# Edits to a minibinder against bacterial gamma-glutamyltransferase

The target is a bacterial gamma-glutamyltransferase.

Target sequence: MVSERELISNHPTFVMRDSRPWIAIGTPGGHTIGQTVPQMIMNLVDFRMDIQAALAAPRISFVEPDILSLEASVPEAVRSDLAARGHNVRVTRAIGNAHGLTIEYDGSGKPVRFTGGADPRGQGRAAGY

Starting binder sequence: QRVRFSDLSPSERRIVREFERVARLLRRPGLSLLVFFDINGRRYRVIFFFDGDDLIIEIYRLQ

Computed backbone of the complex, before any changes:
């Protein structure tokens, strides 16, 4: 069967605050962009993680028609609860690859701090952290 | 080149709907969401923001 997945290239996603970029997240393409980027945004905004922690946090993804893929670092209790709720849970090594930054502004609207992060899922190839 | 949601493919609609849910969860004064994506060479810019209680979704095809 030919895959339903289309070729999806990454482009940045911005959370704007007061008409200015606050959070920028990009991923180098993949069929999970519509699922992974929202998770990272929620990690930053709702869970108040810093950018590096938000990128590093465990991810989940839905794979059509009925697979819920979880990274192995998702806590066992969470995996068990999802399975008990009837999800077809699969454990996977890594979901996506992303990078991002946050931007802070002073009272005049001038950017004064950029804080960047790189996805540990892909860092062993390039970043030298 | 603004386009309607109904003009999108099923896969494009799915991406927009996923970010719509994010925009609703992130509803806070002064926040909006700007998303760029590319499917099969078609590039999009999508803006999500609230006008009062209404979530406005503006979809632009870039190429």
């Amino acid at each position: 069967m030919v895959s339903e997945r289309e070729l999806i290239s990454n482009h940045p996603t911005f959370v704007m605050r007061d008409s200015r970029p606050w959070i920028a997240i990009g991923t180098p393409g993949g069929h999970t962009i519509g699922q992974t980027v929202p998770q990272m945004i929620m990690n930053l905004v709702d869970f108040r993680m810093d950018i590096q922690a938000a990128l590093a946090a465990p991810r989940i993804s839905f794979v059509e028609p009925d697979i819920l893929s979880l990274e192995a670092s998702v806590p066992e209790a969470v995996r068990s609860d999802l399975a008990a709720r009837g999800h077809n849970v699969r454990v996977t090594r890594a979901i996506g690859n992303a990078h991002g930054l946050t931007i802070e502004y002073d009272g005049s609207g001038k950017p004064v701090r950029f804080t960047g992060g790189a996805d540990p899922r892909g860092q062993g190839r390039a970043a030298g952290y | 080149q603004r386009v309607r949601f109904s003009d999108l493919s099923p896969s494009e609609r799915r991406i927009v709907r996923e970010f719509e849910r994010v925009a609703r969860l992130l509803r806070r004064p002064g926040l909006s969401l700007l998303v760029f994506f590319d499917i099969n060479g078609r590039r999009y810019r999508v803006i999500f923001f609230f006008d009062g209680d209404d979530l406005i979704i503006e979809i632009y095809r870039l190429q």

All structures and effects on binding described here are computed predictions, not measurements.

## Phenylalanine 36 to tyrosine

In this binder, phenylalanine 36 to tyrosine has no real effect on predicted binding. Either strand residue forms a backbone hydrogen bond with target Pro12 and rests against Phe14, while the ring's other contact shifts from target His11 to Pro12. The added hydroxyl appears tolerated, but the edit is not kept.

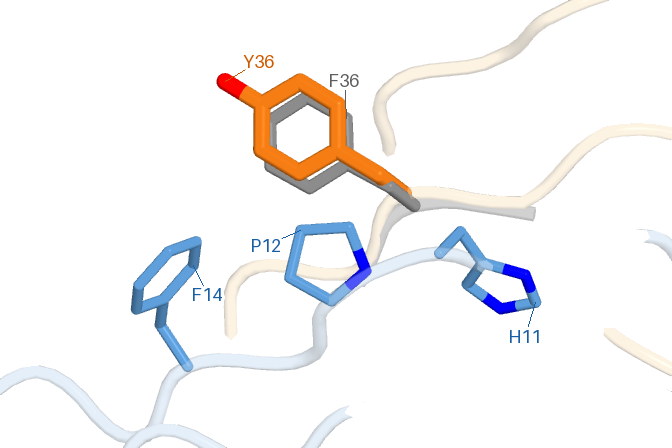
Phenylalanine 36 (gray) to tyrosine (orange), with target His11, Pro12 and Phe14 in blue. Dashes in these pictures mark polar contacts in a single prediction; a bond that most other predictions lack is treated as absent in the text.

## Leucine 31 to methionine

The leucine 31 to methionine design is predicted to underperform the best design so far, still the starting sequence. Binder Leu31 sits in a loop against target Arg17 and Trp22, whereas the variant has no reliable placement. Methionine is also hydrophobic, so leucine's branched shape may matter.

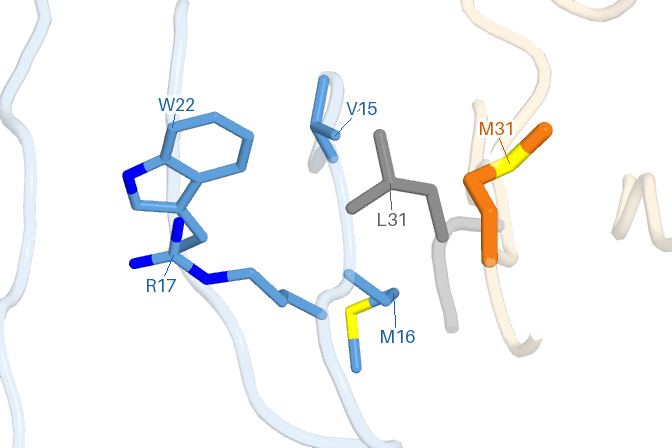
Leucine 31 to methionine, overlaid on the earlier pose, with target Val15, Met16, Arg17 and Trp22.

## Arginine 28 to glutamine

The predicted outcome of arginine 28 to glutamine is no real change in binding, and the edit is dropped. The binder's loop loses its salt bridge to target Asp46, and glutamine only grazes target Val45 and Asp46. The charge pair therefore seems dispensable.

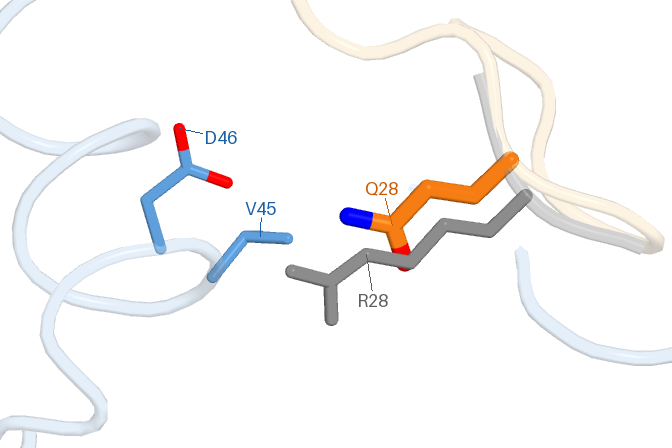
Arginine 28 to glutamine, with target Val45 and Asp46.

## Leucine 31 to proline

The modelled effect of leucine 31 to proline on binding is strongly detrimental. No dependable bound structure emerges. Proline's short ring probably cannot replace leucine against target Arg17 and Trp22, and it may also distort the loop leading into the binder's first strand.

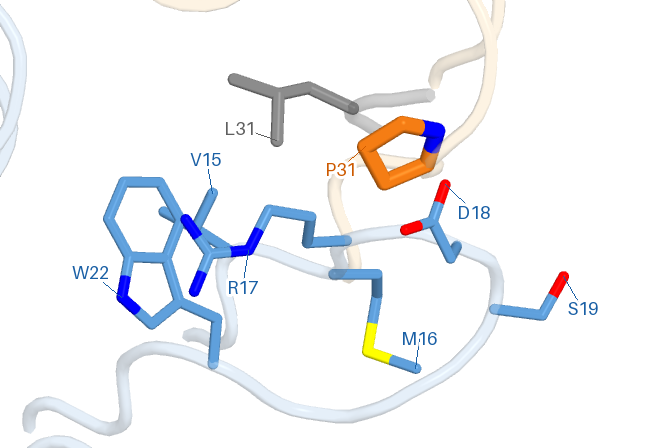
Leucine 31 to proline, overlaid on the earlier pose, with target residues including Arg17, Asp18 and Trp22.

## Leucine 34 to serine

With leucine 34 to serine, predicted binding goes down. Leu34, in the binder's first strand, pairs its backbone with target Phe14 and lays its side chain against Phe14 and Met16. The variant's position is uncertain, but a small polar residue would presumably cover this hydrophobic patch poorly.

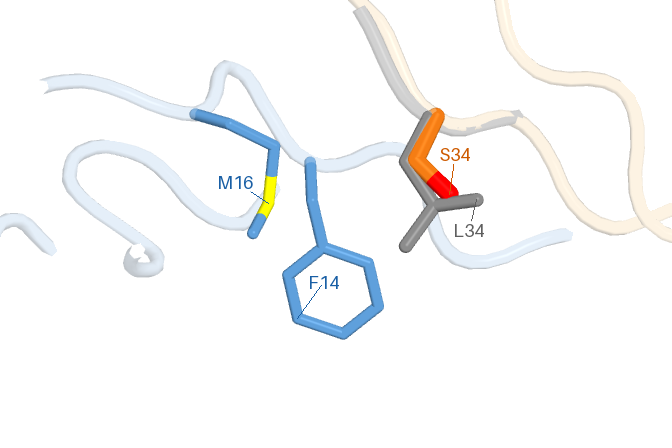
Leucine 34 to serine, with target Phe14 and Met16.

## Serine 32 to proline

Introducing serine 32 to proline is predicted to impair binding severely. Binder Ser32 joins the first strand to target Met16 through a backbone hydrogen bond, and the variant cannot be placed with confidence. Proline lacks an amide hydrogen and fits strands poorly, so it likely disrupts this pairing.

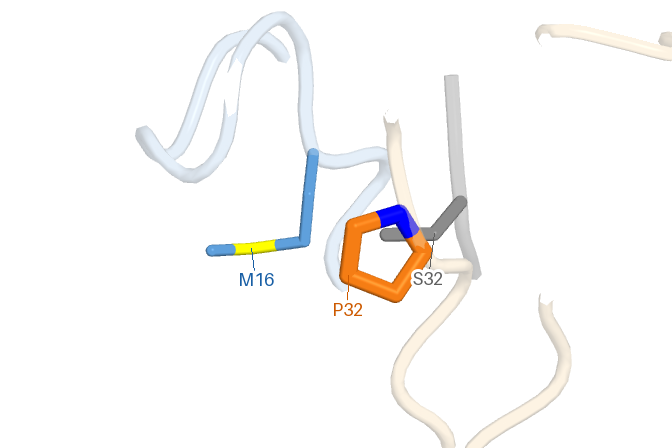
Serine 32 to proline, overlaid on the earlier pose, with target Met16.

## Asparagine 40 to histidine

The asparagine 40 to histidine design parallels the best design so far in predicted binding and is not kept. The binder's loop residue Asn40 touches target Glu6 and hydrogen-bonds to the backbone of Leu7, while histidine finds no lasting partner. Binder Asp38 also trades a backbone bond with target Ser9 for a hydrogen bond to His11, suggesting that this edge of the interface can rearrange at little cost.

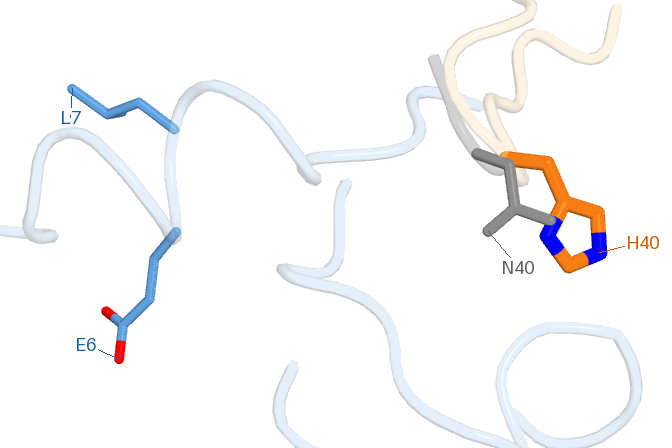
Asparagine 40 to histidine, with target Glu6 and Leu7.

## Leucine 31 to arginine

The outcome of leucine 31 to arginine is a large predicted loss of binding. The complex is too uncertain to show new contacts. The edit removes the loop's hydrophobic partner for target Trp22 and would put a positive charge near target Arg17, and either could contribute.

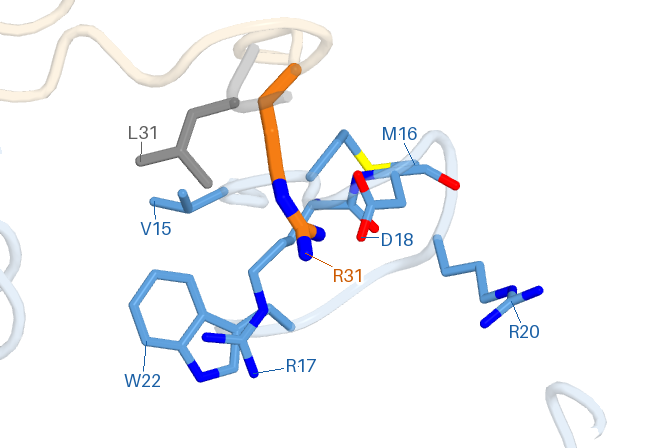
Leucine 31 to arginine, overlaid on the earlier pose, with target residues including Arg17, Asp18, Arg20 and Trp22.

## Leucine 33 to phenylalanine

The computed effect of leucine 33 to phenylalanine on binding is neutral. Leucine at this strand position only brushes the target, whereas the larger ring settles against target Val15 and Ile41, and binder Phe19 gains contact with target Thr13. The extra packing brings no evident benefit, and the starting design stands.

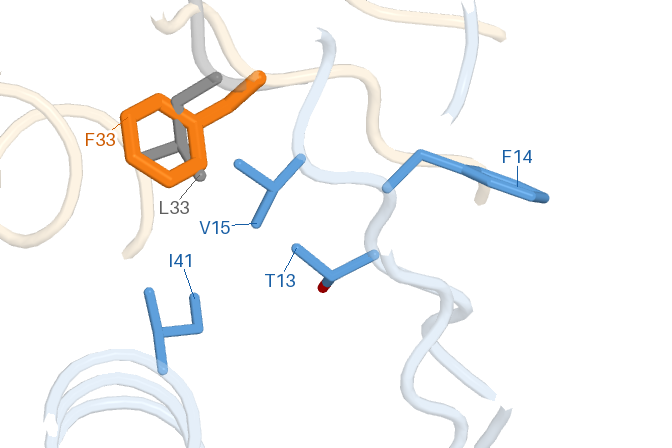
Leucine 33 to phenylalanine, with target Thr13, Phe14, Val15 and Ile41.

## Glutamate 18 to asparagine

With glutamate 18 to asparagine, predicted binding goes up, and the edit is carried forward. Both side chains reach from the binder's helix to target Gly34, where a shorter, neutral amide may better suit the exposed backbone. Elsewhere, binder Phe19 gains contact with target Ile33, and binder Leu33 with target Val15. Binder residues 38 to 40 lose contacts with target Glu6, Leu7 and Ser9, which again suggests that this edge matters less.

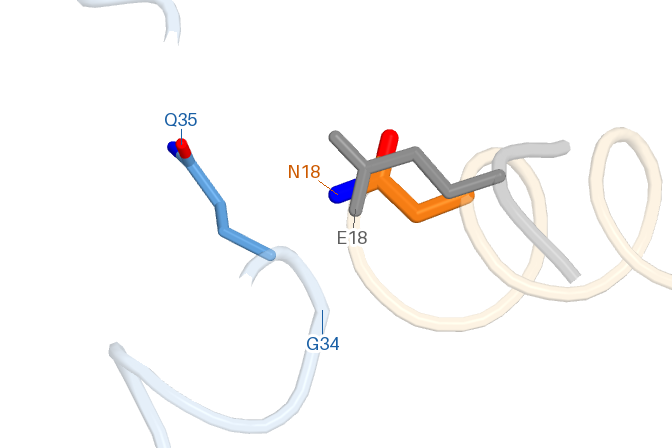
Glutamate 18 to asparagine, with target Gly34 and Gln35.

## Arginine 28 to aspartate

Added to the Asn18 binder, arginine 28 to aspartate is predicted to improve binding, giving the best design so far. The loop's salt bridge to target Asp46 disappears, aspartate makes no stable contact, and binder Leu26 loses touch with target Ile41. These contacts do not explain the gain, although the result agrees with the glutamine design in suggesting that the bridge is unnecessary.

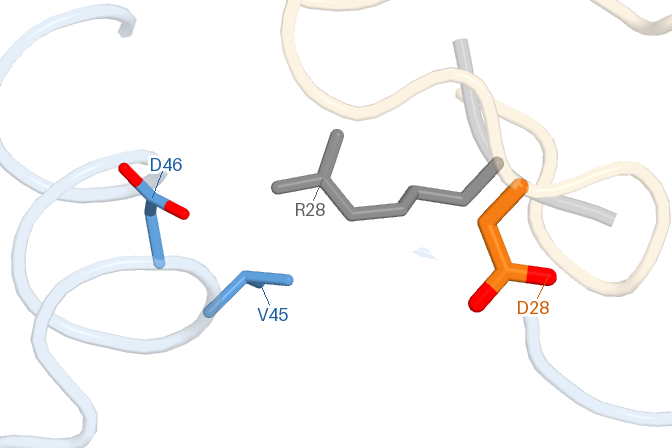
Arginine 28 to aspartate, with target Val45 and Asp46.

## Phenylalanine 19 to valine

In predicted binding, the phenylalanine 19 to valine design falls far short of the best design so far. Phe19 extends from the binder's helix onto Val37, Pro38 and Ile41 of a target helix. The variant has no well-defined bound position, perhaps because valine, though hydrophobic, is too short to span this surface.

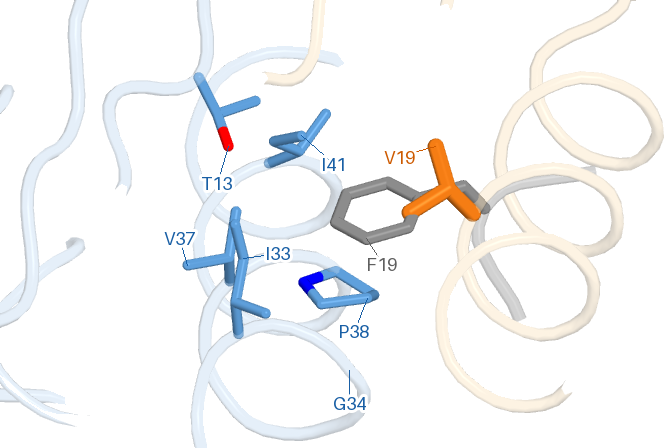
Phenylalanine 19 to valine, with target residues including Val37, Pro38 and Ile41.

## Leucine 34 to isoleucine

The expected outcome of leucine 34 to isoleucine is essentially unchanged binding, so leucine stays. Isoleucine preserves the strand's backbone bond and side-chain contact with target Phe14. It also reaches target Met16, which leucine no longer does in the best design so far. A hydrophobic residue of the same size seems to serve equally well.

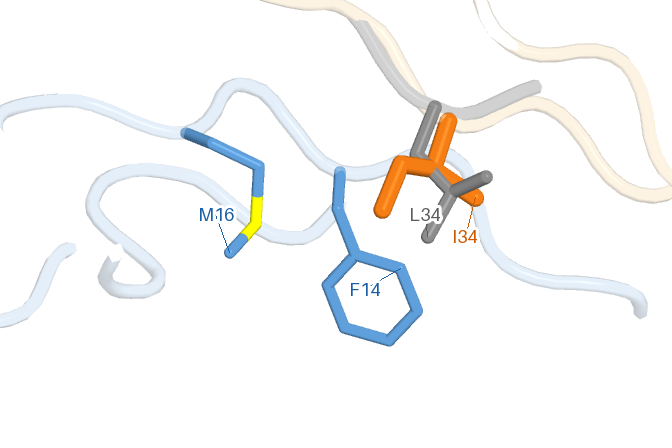
Leucine 34 to isoleucine, with target Phe14 and Met16.

## Leucine 34 to serine in the Asn18, Asp28 binder

In this background, the predicted effect of leucine 34 to serine on binding is strongly unfavorable. Serine retains both the backbone bond and the contact with target Phe14, so the contacts alone do not explain the loss. Taken with the earlier serine and isoleucine designs, the result suggests that this site needs hydrophobic bulk as well as strand pairing.

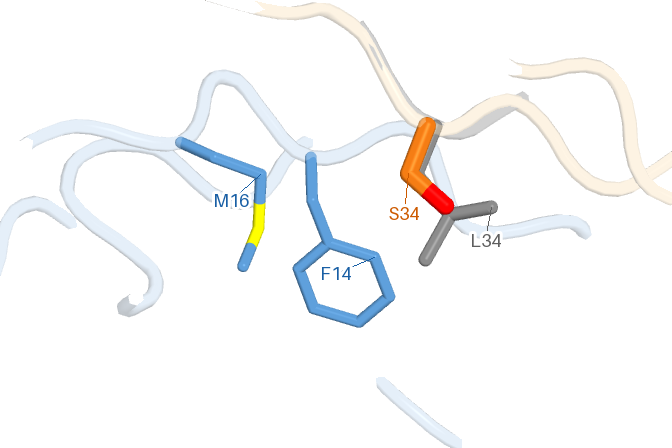
Leucine 34 to serine, with target Phe14 and Met16.

## Asparagine 18 to leucine

With asparagine 18 to leucine, modelled binding drops sharply. In the best design so far, binder Asn18 both touches target Gly34 and hydrogen-bonds to its backbone. Leucine is similar in size and keeps the contact, but its side chain cannot form that bond, which points to the amide as the useful feature.

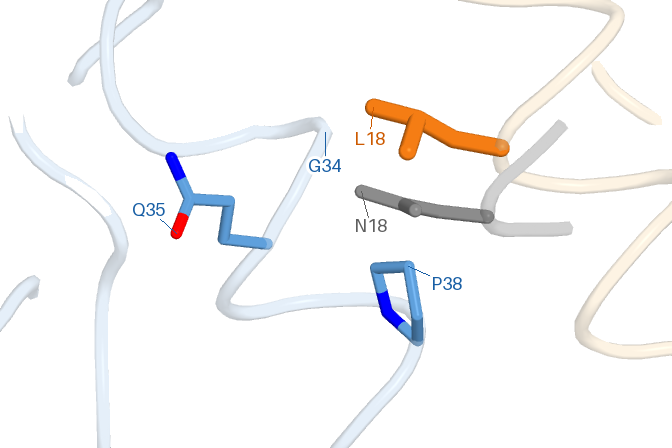
Asparagine 18 to leucine, with target Gly34, Gln35 and Pro38.

## Phenylalanine 19 to alanine

Introducing phenylalanine 19 to alanine greatly impairs predicted binding. The ring's contacts with target Val37, Pro38 and Ile41 vanish, and alanine makes no persistent replacement. Binder Leu26 also loses target Met42, and binder Leu33 loses target Val15. Together with the valine design, this suggests that the large ring helps seat the surrounding interface.

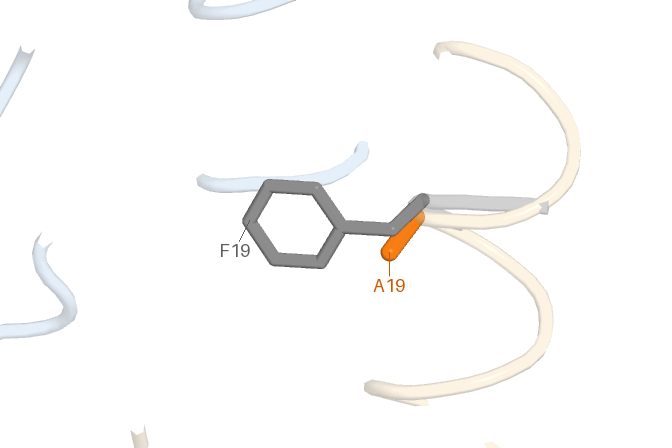
Phenylalanine 19 to alanine, with the earlier binder overlaid on the new pose and no target residue near enough to draw.

## Valine 35 to tryptophan

The valine 35 to tryptophan design is predicted to bind far more weakly than the best design so far. Val35, in the binder's first strand, makes only glancing contact with target Pro12 and Thr13, and the variant yields no trustworthy complex. Light contact need not mean spare room, and the bulky indole may crowd the paired strands.

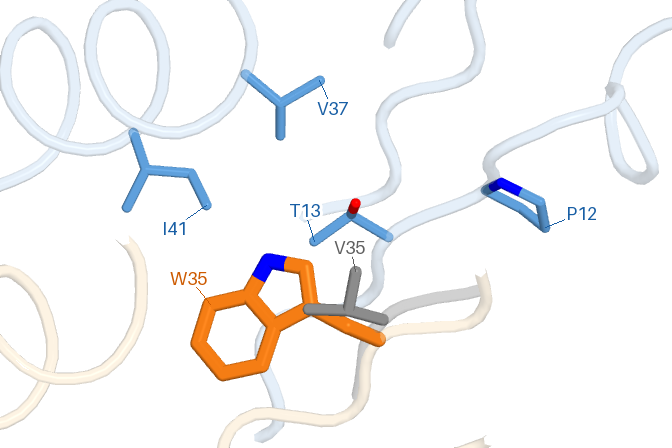
Valine 35 to tryptophan, with target Pro12, Thr13, Val37 and Ile41.

## Valine 22 to leucine

The outcome of valine 22 to leucine is a predicted gain in binding, and the edit is kept. Both residues project from the binder's helix onto target Pro38, Ile41 and Met42. Since the partners are unchanged, the gain may come from leucine filling this hydrophobic surface more fully, or from its greater preference for helices.

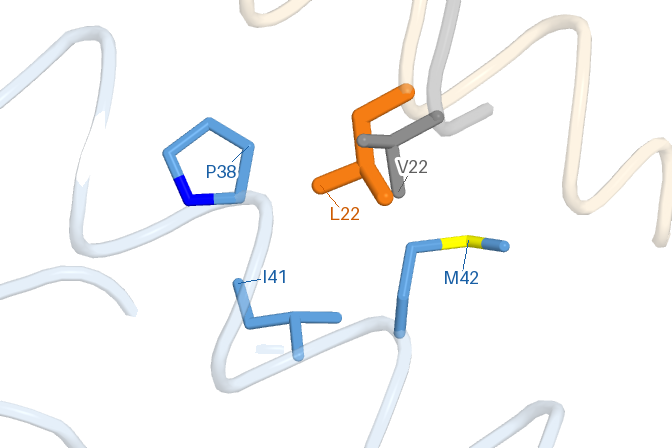
Valine 22 to leucine, with target Pro38, Ile41 and Met42.

## The final design

The best design overall combines glutamate 18 to asparagine, valine 22 to leucine and arginine 28 to aspartate. It is predicted to bind far better than the starting design, and its interface is modelled with confidence.

Final binder sequence: QRVRFSDLSPSERRIVRNFERLARLLRDPGLSLLVFFDINGRRYRVIFFFDGDDLIIEIYRLQ

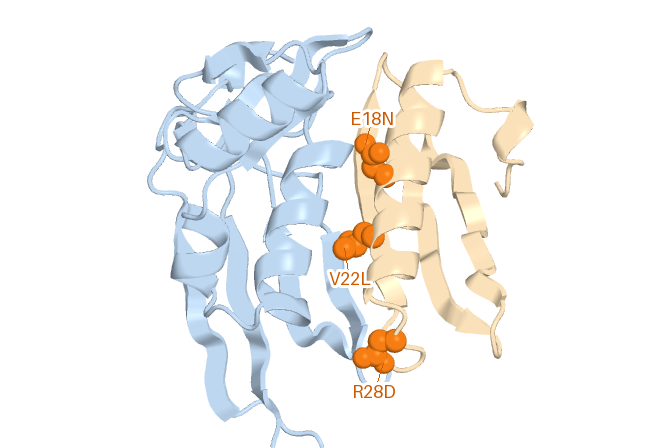
The final complex, with the target in pale blue, the binder in pale orange and side chains that differ from the start as orange spheres.

## What the predictions favor against this target

The predictions favor a binder helix lying against the target helix from Ile33 to Val45. On the binder, they prefer asparagine at 18 for the backbone of target Gly34, a large phenylalanine ring at 19, and leucine over valine at 22. Binder Leu25 and Leu26 extend this hydrophobic face, though neither is tested by an edit.

They also favor a strand in which binder residues 32, 34 and 36 pair with the backbones of target Met16, Phe14 and Pro12. Binder position 34 suits leucine or isoleucine, 36 accepts phenylalanine or tyrosine, and 33 accepts leucine or phenylalanine. Just before the strand, leucine at 31 is the best residue tried against target Arg17 and Trp22. The contacts of binder Asn40 appear optional, and aspartate is preferred at 28 despite the lost salt bridge.

The binder edits to avoid, by these predictions, are leucine at 18, small residues at 19, methionine, proline or arginine at 31, proline at 32, serine at 34 and tryptophan at 35.